Q: The target is an inhibitor I9 domain-containing protein from Leotiomycetes.

Target sequence: MPEFIVAVKSGLSEEEYSKAQTHAKEKGGRIVSAFDRTGIMPGFVVDFPADSVSTLESGPHVESVEPNGEMRKQ

Starting nanobody, numbered sequentially: QVQLVESGGGLVQPGGSLRLSCVDSRSLSGVVLMNWYRQAPGKERELVAALLKSGISNYADSVKGRFTISRDNAKNTVYLQMRDLKPEDTAVYYCNLLAGRYVEESPWGQGTQVTVSS

This is the structural model for those sequences.
Amino acid sequence: MPEFIVAVKSGLSEEEYSKAQTHAKEKGGRIVSAFDRTGIMPGFVVDFPADSVSTLESGPHVESVEPNGEMRKQ
Amino acid sequence: QVQLVESGGGLVQPGGSLRLSCVDSRSLSGVVLMNWYRQAPGKERELVAALLKSGISNYADSVKGRFTISRDNAKNTVYLQMRDLKPEDTAVYYCNLLAGRYVEESPWGQGTQVTVSS
């Protein structure tokens, strides 16, 4: 499964932050790591089916989804 | 070893501008999140700006509209453009880079001093 960076809204409670990750897991993703939970760019890295990115984008509190691979441009 | 070098700080008058730079000996291509923190004397280090790999950015409310984070991958450099500087922006500024699938934090650099005084 390809890897995605998911950014969520800042200012979330721990419960709200966890809901975004739980949604991704319930839709077939595997959480790799989480970052900046209490900061201004909270998010997580998740392995997720490439053909289902719209499902990931529609998760609770999700603001953006982007690939975490192959950005080979100088 | 991985080394971050911050630069571009200095003494400016209120309302002035500075551009800080952060250079890493490694390529930025593996970096997931780029952060600028600051620490004023007697205070905790606070996060002021963040930039995702894709270019999406966000800012602390105290600096929103005045600070801009950016990068130049060809130079392996992350910038913090500060405008309309205020005395409360006086601090040592640090960059911090998080890389890889596990979003591993780089070691802290020495920082660069920004002083805003009339």
């Amino acid at each position: 499964m390809p890897e995605f960076i998911v950014a969520v809204k800042s200012g979330l409670s721990e419960e709200e932050y966890s809901k975004a990750q739980t949604h991704a897991k319930e839709k077939g993703g595997r959480i790799v790591s989480a970052f900046d939970r209490t900061g201004i760019m909270p998010g997580f890295v998740v392995d997720f089916p490439a053909d289902s990115v719209s499902t990931l984008e529609s998760g609770p509190h999700v603001e953006s989804v982007e690939p975490n691979g192959e950005m080979r441009k100088q | 070893q991985v080394q971050l070098v911050e630069s571009g700080g200095g003494l400016v008058q209120p309302g002035g501008s500075l551009r800080l730079s952060c250079v890493d000996s490694r390529s930025l291509s593996g970096v997931v999140l780029m952060n600028w923190y600051r620490q004023a004397p007697g205070k905790e280090r606070e996060l002021v700006a963040a930039l995702l790999k894709s270019g999406i950015s966000n800012y602390a409310d105290s600096v929103k509209g005045r600070f801009t984070i950016s990068r130049d991958n060809a130079k392996n450099t992350v910038y913090l453009q500060m405008r309309d500087l205020k005395p409360e922006d006086t601090a040592v500024y640090y960059c911090n880079l998080l890389a890889g699938r596990y979003v591993e934090e780089s070691p802290w650099g020495q920082g660069t001093q920004v002083t805003v005084s009339s």

A: Every structure and binding outcome here is a computed prediction, not a measurement.

Q: What happens with K to R at position 53 and V to T at position 103 of the nanobody?

A: Predicted binding is weaker, so the start remains the incumbent. K53 in CDR2 rests on the target's I5, and V103 in CDR3 on its F35. The mutant has no reliable pose, and neither mutation can be blamed individually.

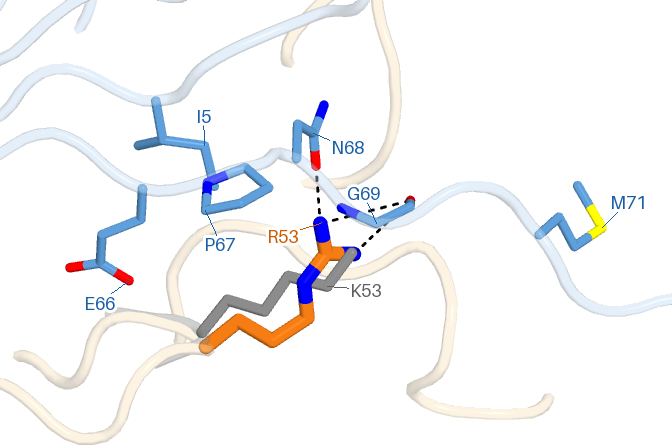
K to R at position 53 near the target's I5, E66 and N68, with the old side chain gray, the new one orange and target residues blue. In every panel, a dashed line is a polar contact in that particular model; the discussion ignores those that don't recur across predictions.

Q: How about G to R at position 30, K to R at 53 and Y to F at 59?

A: This mutant ranks better and becomes the incumbent. In CDR1, where G30 has no steady contact, R30 forms a salt bridge with the target's E3 and leans on E70. R53 keeps the contact with the target's I5, adds E66 and M71, and hydrogen-bonds to N68 and the G69 backbone. Position 59 only grazes the target's I40 either way. Long, positive side chains plausibly suit this acidic patch, though the mutations' contributions cannot be separated.

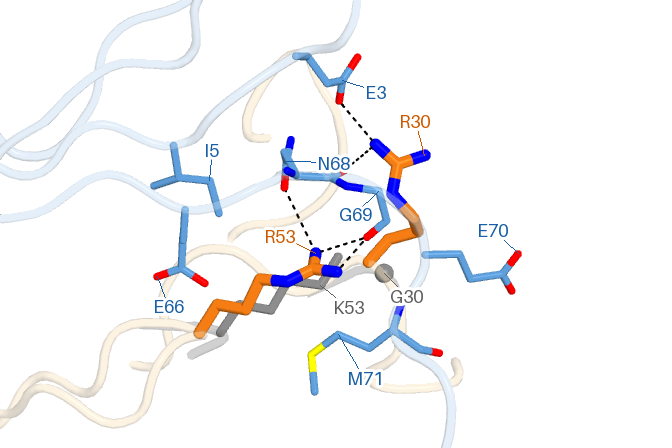
G to R at position 30 and K to R at 53, with the target's E3, E66, N68 and E70.

Q: And I to N at position 56 with N to Y at 58?

A: The predicted effect is strongly negative, and no dependable pose emerges. In the incumbent's CDR2, I56 brushes the target's M41 and S64, while N58 hydrogen-bonds to its I40 backbone. A bulky tyrosine may be unable to keep that bond, but either mutation could be responsible.

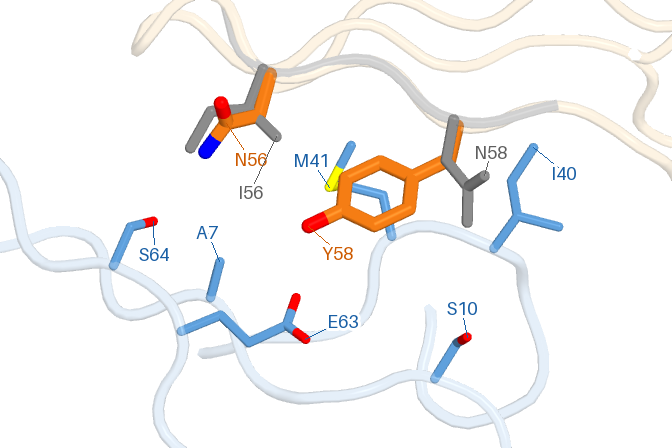
I to N at position 56 and N to Y at 58, overlaid on the incumbent's pose near the target's I40, M41 and S64.

Q: What does S to N at position 54 do?

A: It is predicted to strengthen binding and is carried forward. S54 in CDR2 hydrogen-bonds to the target's E66 through both side chain and backbone. N54 keeps those bonds, nestles against E66 and adds a hydrogen bond to the target's S64. The longer amide probably spans partners that serine cannot reach together.

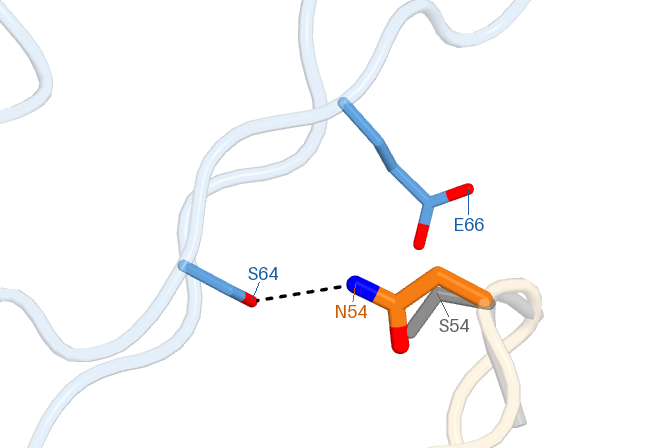
S to N at position 54, beside the target's S64 and E66.

Q: What about L to Y at position 33 and I to K at 56?

A: The mutant ranks far worse, with no trustworthy pose. L33 in CDR1 sits against the target's F35, D36 and M41, and I56 now lies on M41. Tyrosine might crowd this largely hydrophobic patch, although the lysine's role is unresolved.

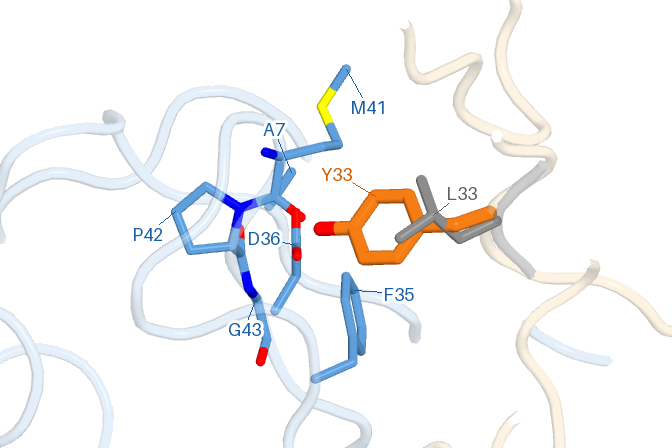
L to Y at position 33, overlaid on the incumbent's pose near the target's F35, D36 and M41.

Q: Suppose we make R to K at position 53, N to S at 54 and S to T at 57?

A: Predicted binding is much weaker. K53 still reaches the target's I5, M71 and G69, but loses E66 and N68. S54 gives up the hydrogen bond to the target's S64, and position 57 only skims its M41 before and after. The thinner polar network is a likely cause.

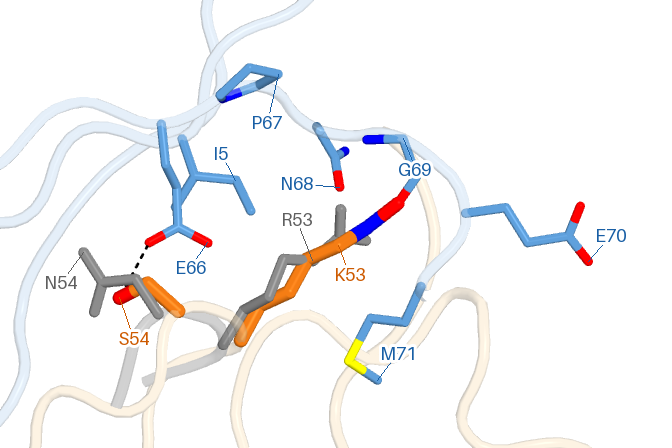
R to K at position 53 and N to S at 54, with the target's I5, E66, N68 and G69.

Q: And R to G at position 30, N to S at 54 and R to K at 101?

A: Together they are predicted to weaken binding greatly, and the pose is uncertain. The mutant drops R30's salt bridge to the target's E3 and N54's reach to its S64. It also replaces R101 in CDR3, which forms salt bridges with the target's E3 and D47. Lysine keeps the charge but lacks arginine's broad hydrogen-bonding tip; its share of the loss is unknown.

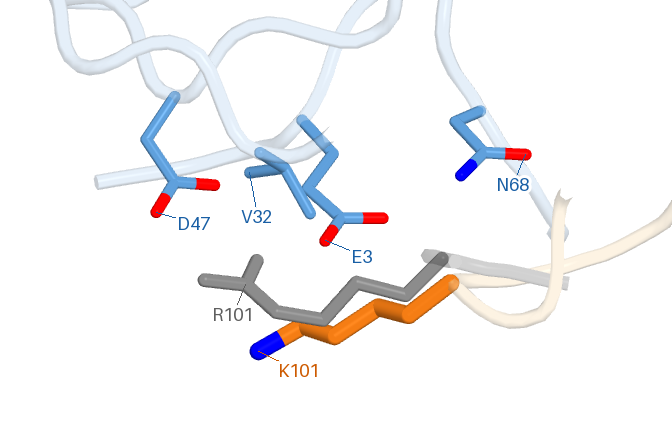
R to K at position 101, near the target's E3, V32 and D47.

Q: How does V to G at position 103 fare?

A: It ranks far worse. V103 covers the target's strand residues S33, F35 and V45, whereas glycine just brushes S33. The binder's S29 also loses the target's E70 and M71, and the binder's R30 loses its salt bridge. This suggests that the side chain helps seat neighbouring loops too.

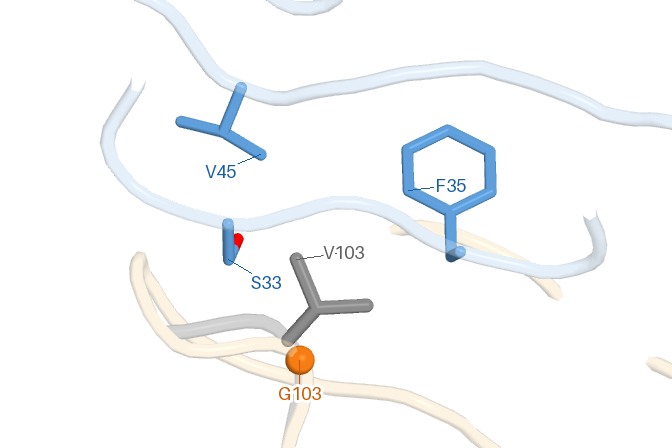
V to G at position 103, facing the target's S33, F35 and V45.

Q: What about R to S at position 53 with R to N at 101?

A: Predicted binding is far weaker, and the mutant cannot be placed reliably. Short, neutral residues probably cannot replace R53's reach across the target's I5, E66 and N68, or R101's salt bridges to its E3 and D47.

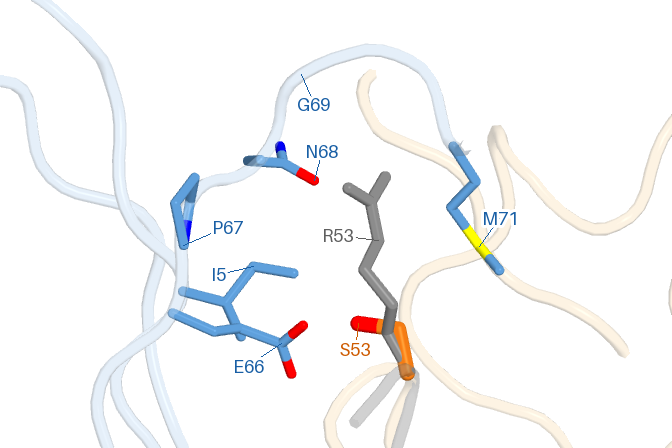
R to S at position 53, overlaid on the incumbent's pose near the target's I5, E66 and N68.

Q: And V to H at position 103?

A: The predicted effect is large and negative. Histidine keeps valine's contacts with the target's F35 and V45 but loses S33. The binder's R30 also loses its bonds to the target's E3 and N68 backbone. The ring may be too bulky, shifting how the nanobody sits.

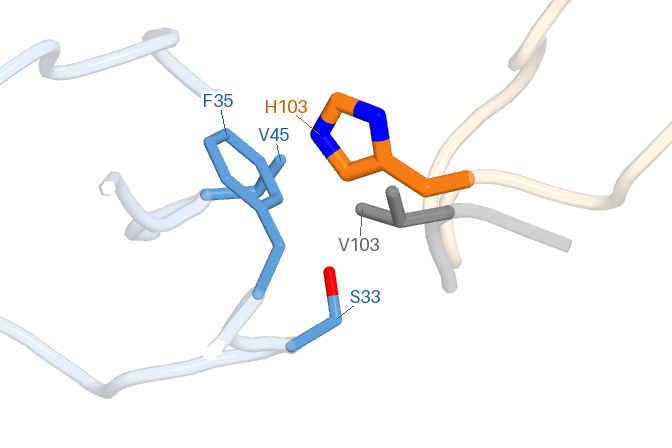
V to H at position 103, with the target's S33, F35 and V45.

Q: What comes of I to R at position 56 and V to T at 103?

A: Predicted binding is stronger, making this the incumbent. Position 56 trades contact with the target's M41 for a salt bridge to its E63. T103 lets go of the target's V45 but stays on F35 and S33, now hydrogen-bonding to S33. The binder's L98 also meets the target's F35. Threonine offers valine's shape plus a hydroxyl, yet it also appears in the first mutant, which ranks worse, so the gain may depend on context or on R56.

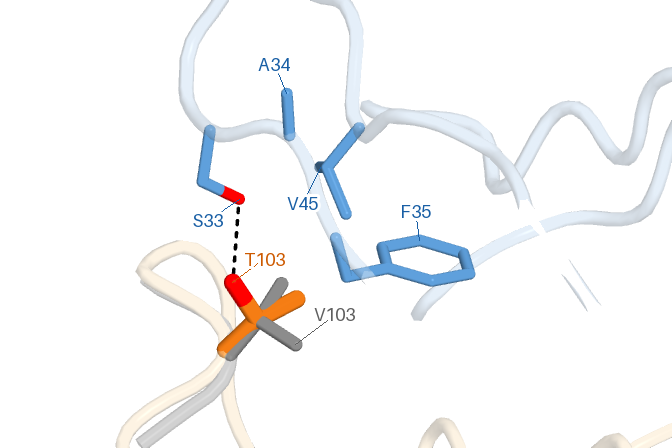
V to T at position 103, beside the target's S33, F35 and V45.

Q: How about R to S at position 53, F to W at 59 and G to A at 100?

A: This mutant ranks much worse. R53's network, now including a salt bridge to the target's E66, shrinks to faint contact with I5 and G69. In CDR3, A100 lacks the backbone hydrogen bond that G100 makes to the target's N68. W59, like F59, hardly meets the target's I40. The lost polar bonds probably explain the drop.

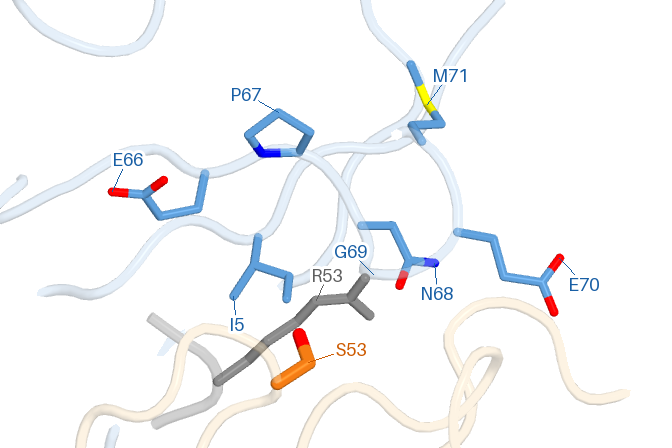
R to S at position 53, with the target's I5, E66, N68 and G69.

Q: And L to I at position 52 with R to P at 101?

A: They are predicted to weaken binding sharply, leaving no reliable pose. L52 in CDR2 fits against the target's F35 and M41, and isoleucine branches differently. Proline removes R101's charge and could distort the backbone that bonds to the target's S33. Either may matter.

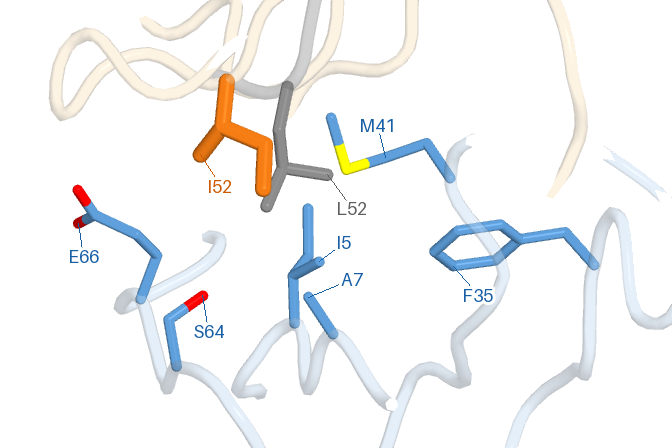
L to I at position 52, near the target's F35 and M41.

Q: What about R to K at position 53 and T to G at 103?

A: The mutant ranks far below the incumbent, and its placement is uncertain. Glycine removes the side chain that meets the target's S33 and F35, and lysine may again fail to reproduce arginine's bonds around the target's E66 and N68.

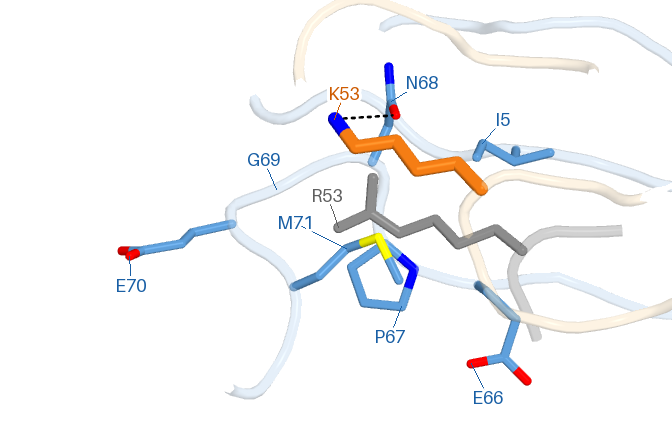
R to K at position 53, with the target's I5, E66 and N68.

Q: What happens with S to R at position 27, N to D at 54 and S to N at 57?

A: Predicted binding is much weaker, without a dependable pose. S27 in CDR1 and S57 have little or no target contact to lose. Aspartate would put a negative charge where N54 bonds to the target's E66, so repulsion is plausible, though untested alone.

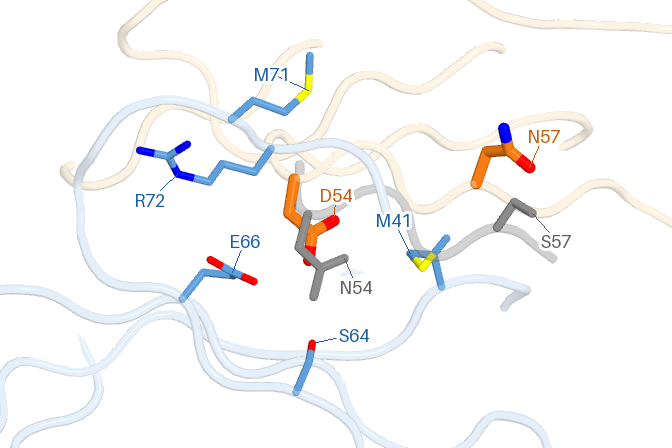
N to D at position 54 and S to N at 57, near the target's M41, S64 and E66.

Q: And L to I at position 52, R to N at 53 and F to I at 59?

A: The predicted effect is strongly negative, and no convincing pose forms. Asparagine lacks the length and charge with which R53 engages the target's E66. The mutant also reshapes L52's contact with the target's F35 and M41, while F59 has little contact at stake.

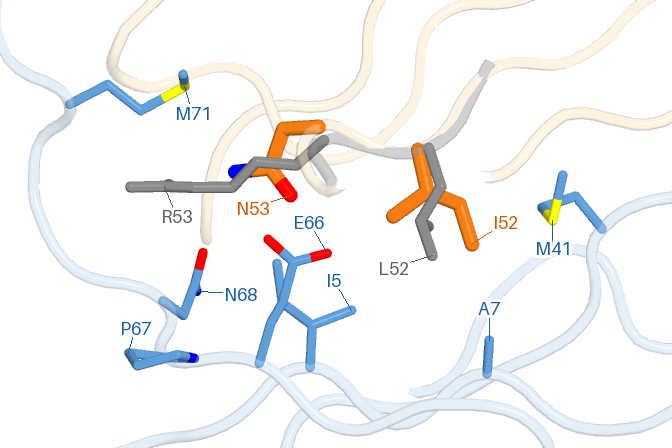
L to I at position 52 and R to N at 53, overlaid on the incumbent's pose near the target's I5, M41 and E66.

Q: How about A to G at position 50, R to F at 53 and L to P at 98?

A: It ranks far worse, with no settled pose. A50 in CDR2 touches the target's I40, and L98 its F35. Glycine and proline could disturb both those contacts and the backbone, while phenylalanine cannot make R53's polar bonds.

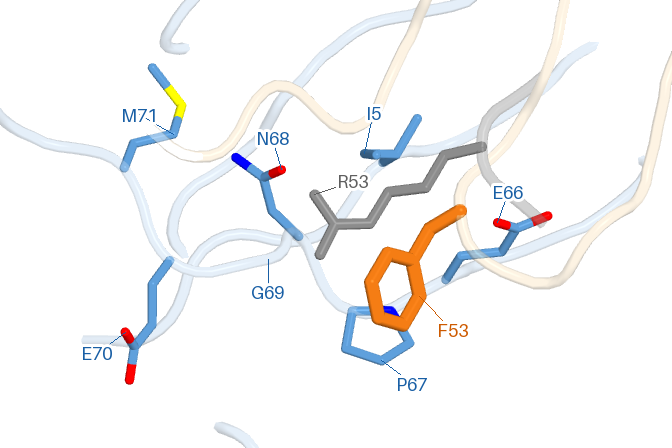
R to F at position 53, near the target's I5, E66 and N68.

Q: What does R to Y at position 101 do?

A: It is predicted to weaken binding greatly. Tyrosine lies against the target's E3, but the salt bridges to E3 and D47 vanish, along with the V32 contact and the backbone bond to S33. The binder's S29 and R30 lose contacts too, suggesting that R101 anchors this side of the interface.

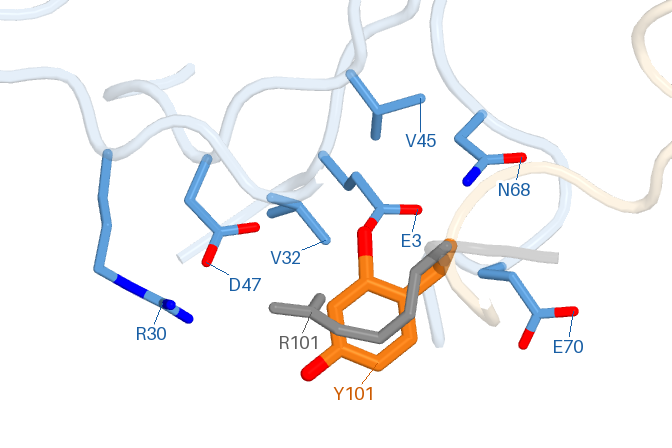
R to Y at position 101, with the target's E3, V32 and D47.

Q: Which design is best overall?

A: The incumbent carrying R30, R53, N54, R56, F59 and T103 ranks far better than the start, and its modelled interface is confident.

Its sequence is: QVQLVESGGGLVQPGGSLRLSCVDSRSLSRVVLMNWYRQAPGKERELVAALLRNGRSNFADSVKGRFTISRDNAKNTVYLQMRDLKPEDTAVYYCNLLAGRYTEESPWGQGTQVTVSS

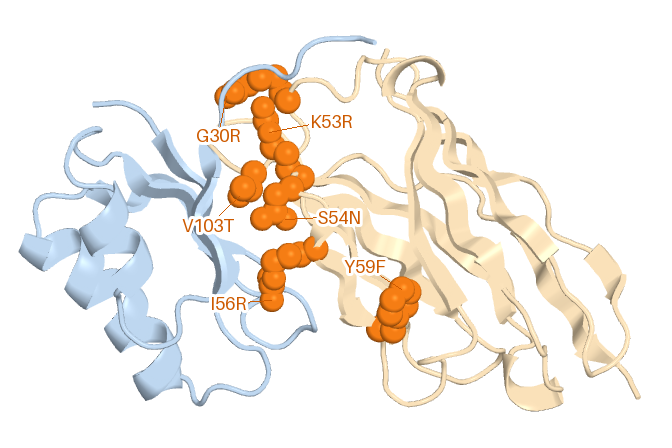
The final complex, with the target pale blue, the binder pale orange and side chains that differ from the start as orange spheres.

Q: What does this target want from a binder?

A: The predictions favor arginines facing its acidic residues: binder position 101 at the target's E3 and D47, 30 at E3, 53 at E66 and 56 at E63. Only R101 is tested alone. They also favor asparagine at 54, linking the target's S64 and E66, and a compact, branched valine or threonine at 103 against its S33 and F35.

The best design keeps the binder's V32, L33, L47, A50, L52 and L98 on the hydrophobic surface formed by the target's I5, F35, I40 and M41. The binder's N58 and G100 add hydrogen bonds.

The predictions most clearly disfavor tyrosine at 101 and glycine or histidine at 103. Combined mutations also argue, less directly, against replacing R53, placing an acid at 54, putting tyrosine at 33 or 58, or introducing proline into CDR3.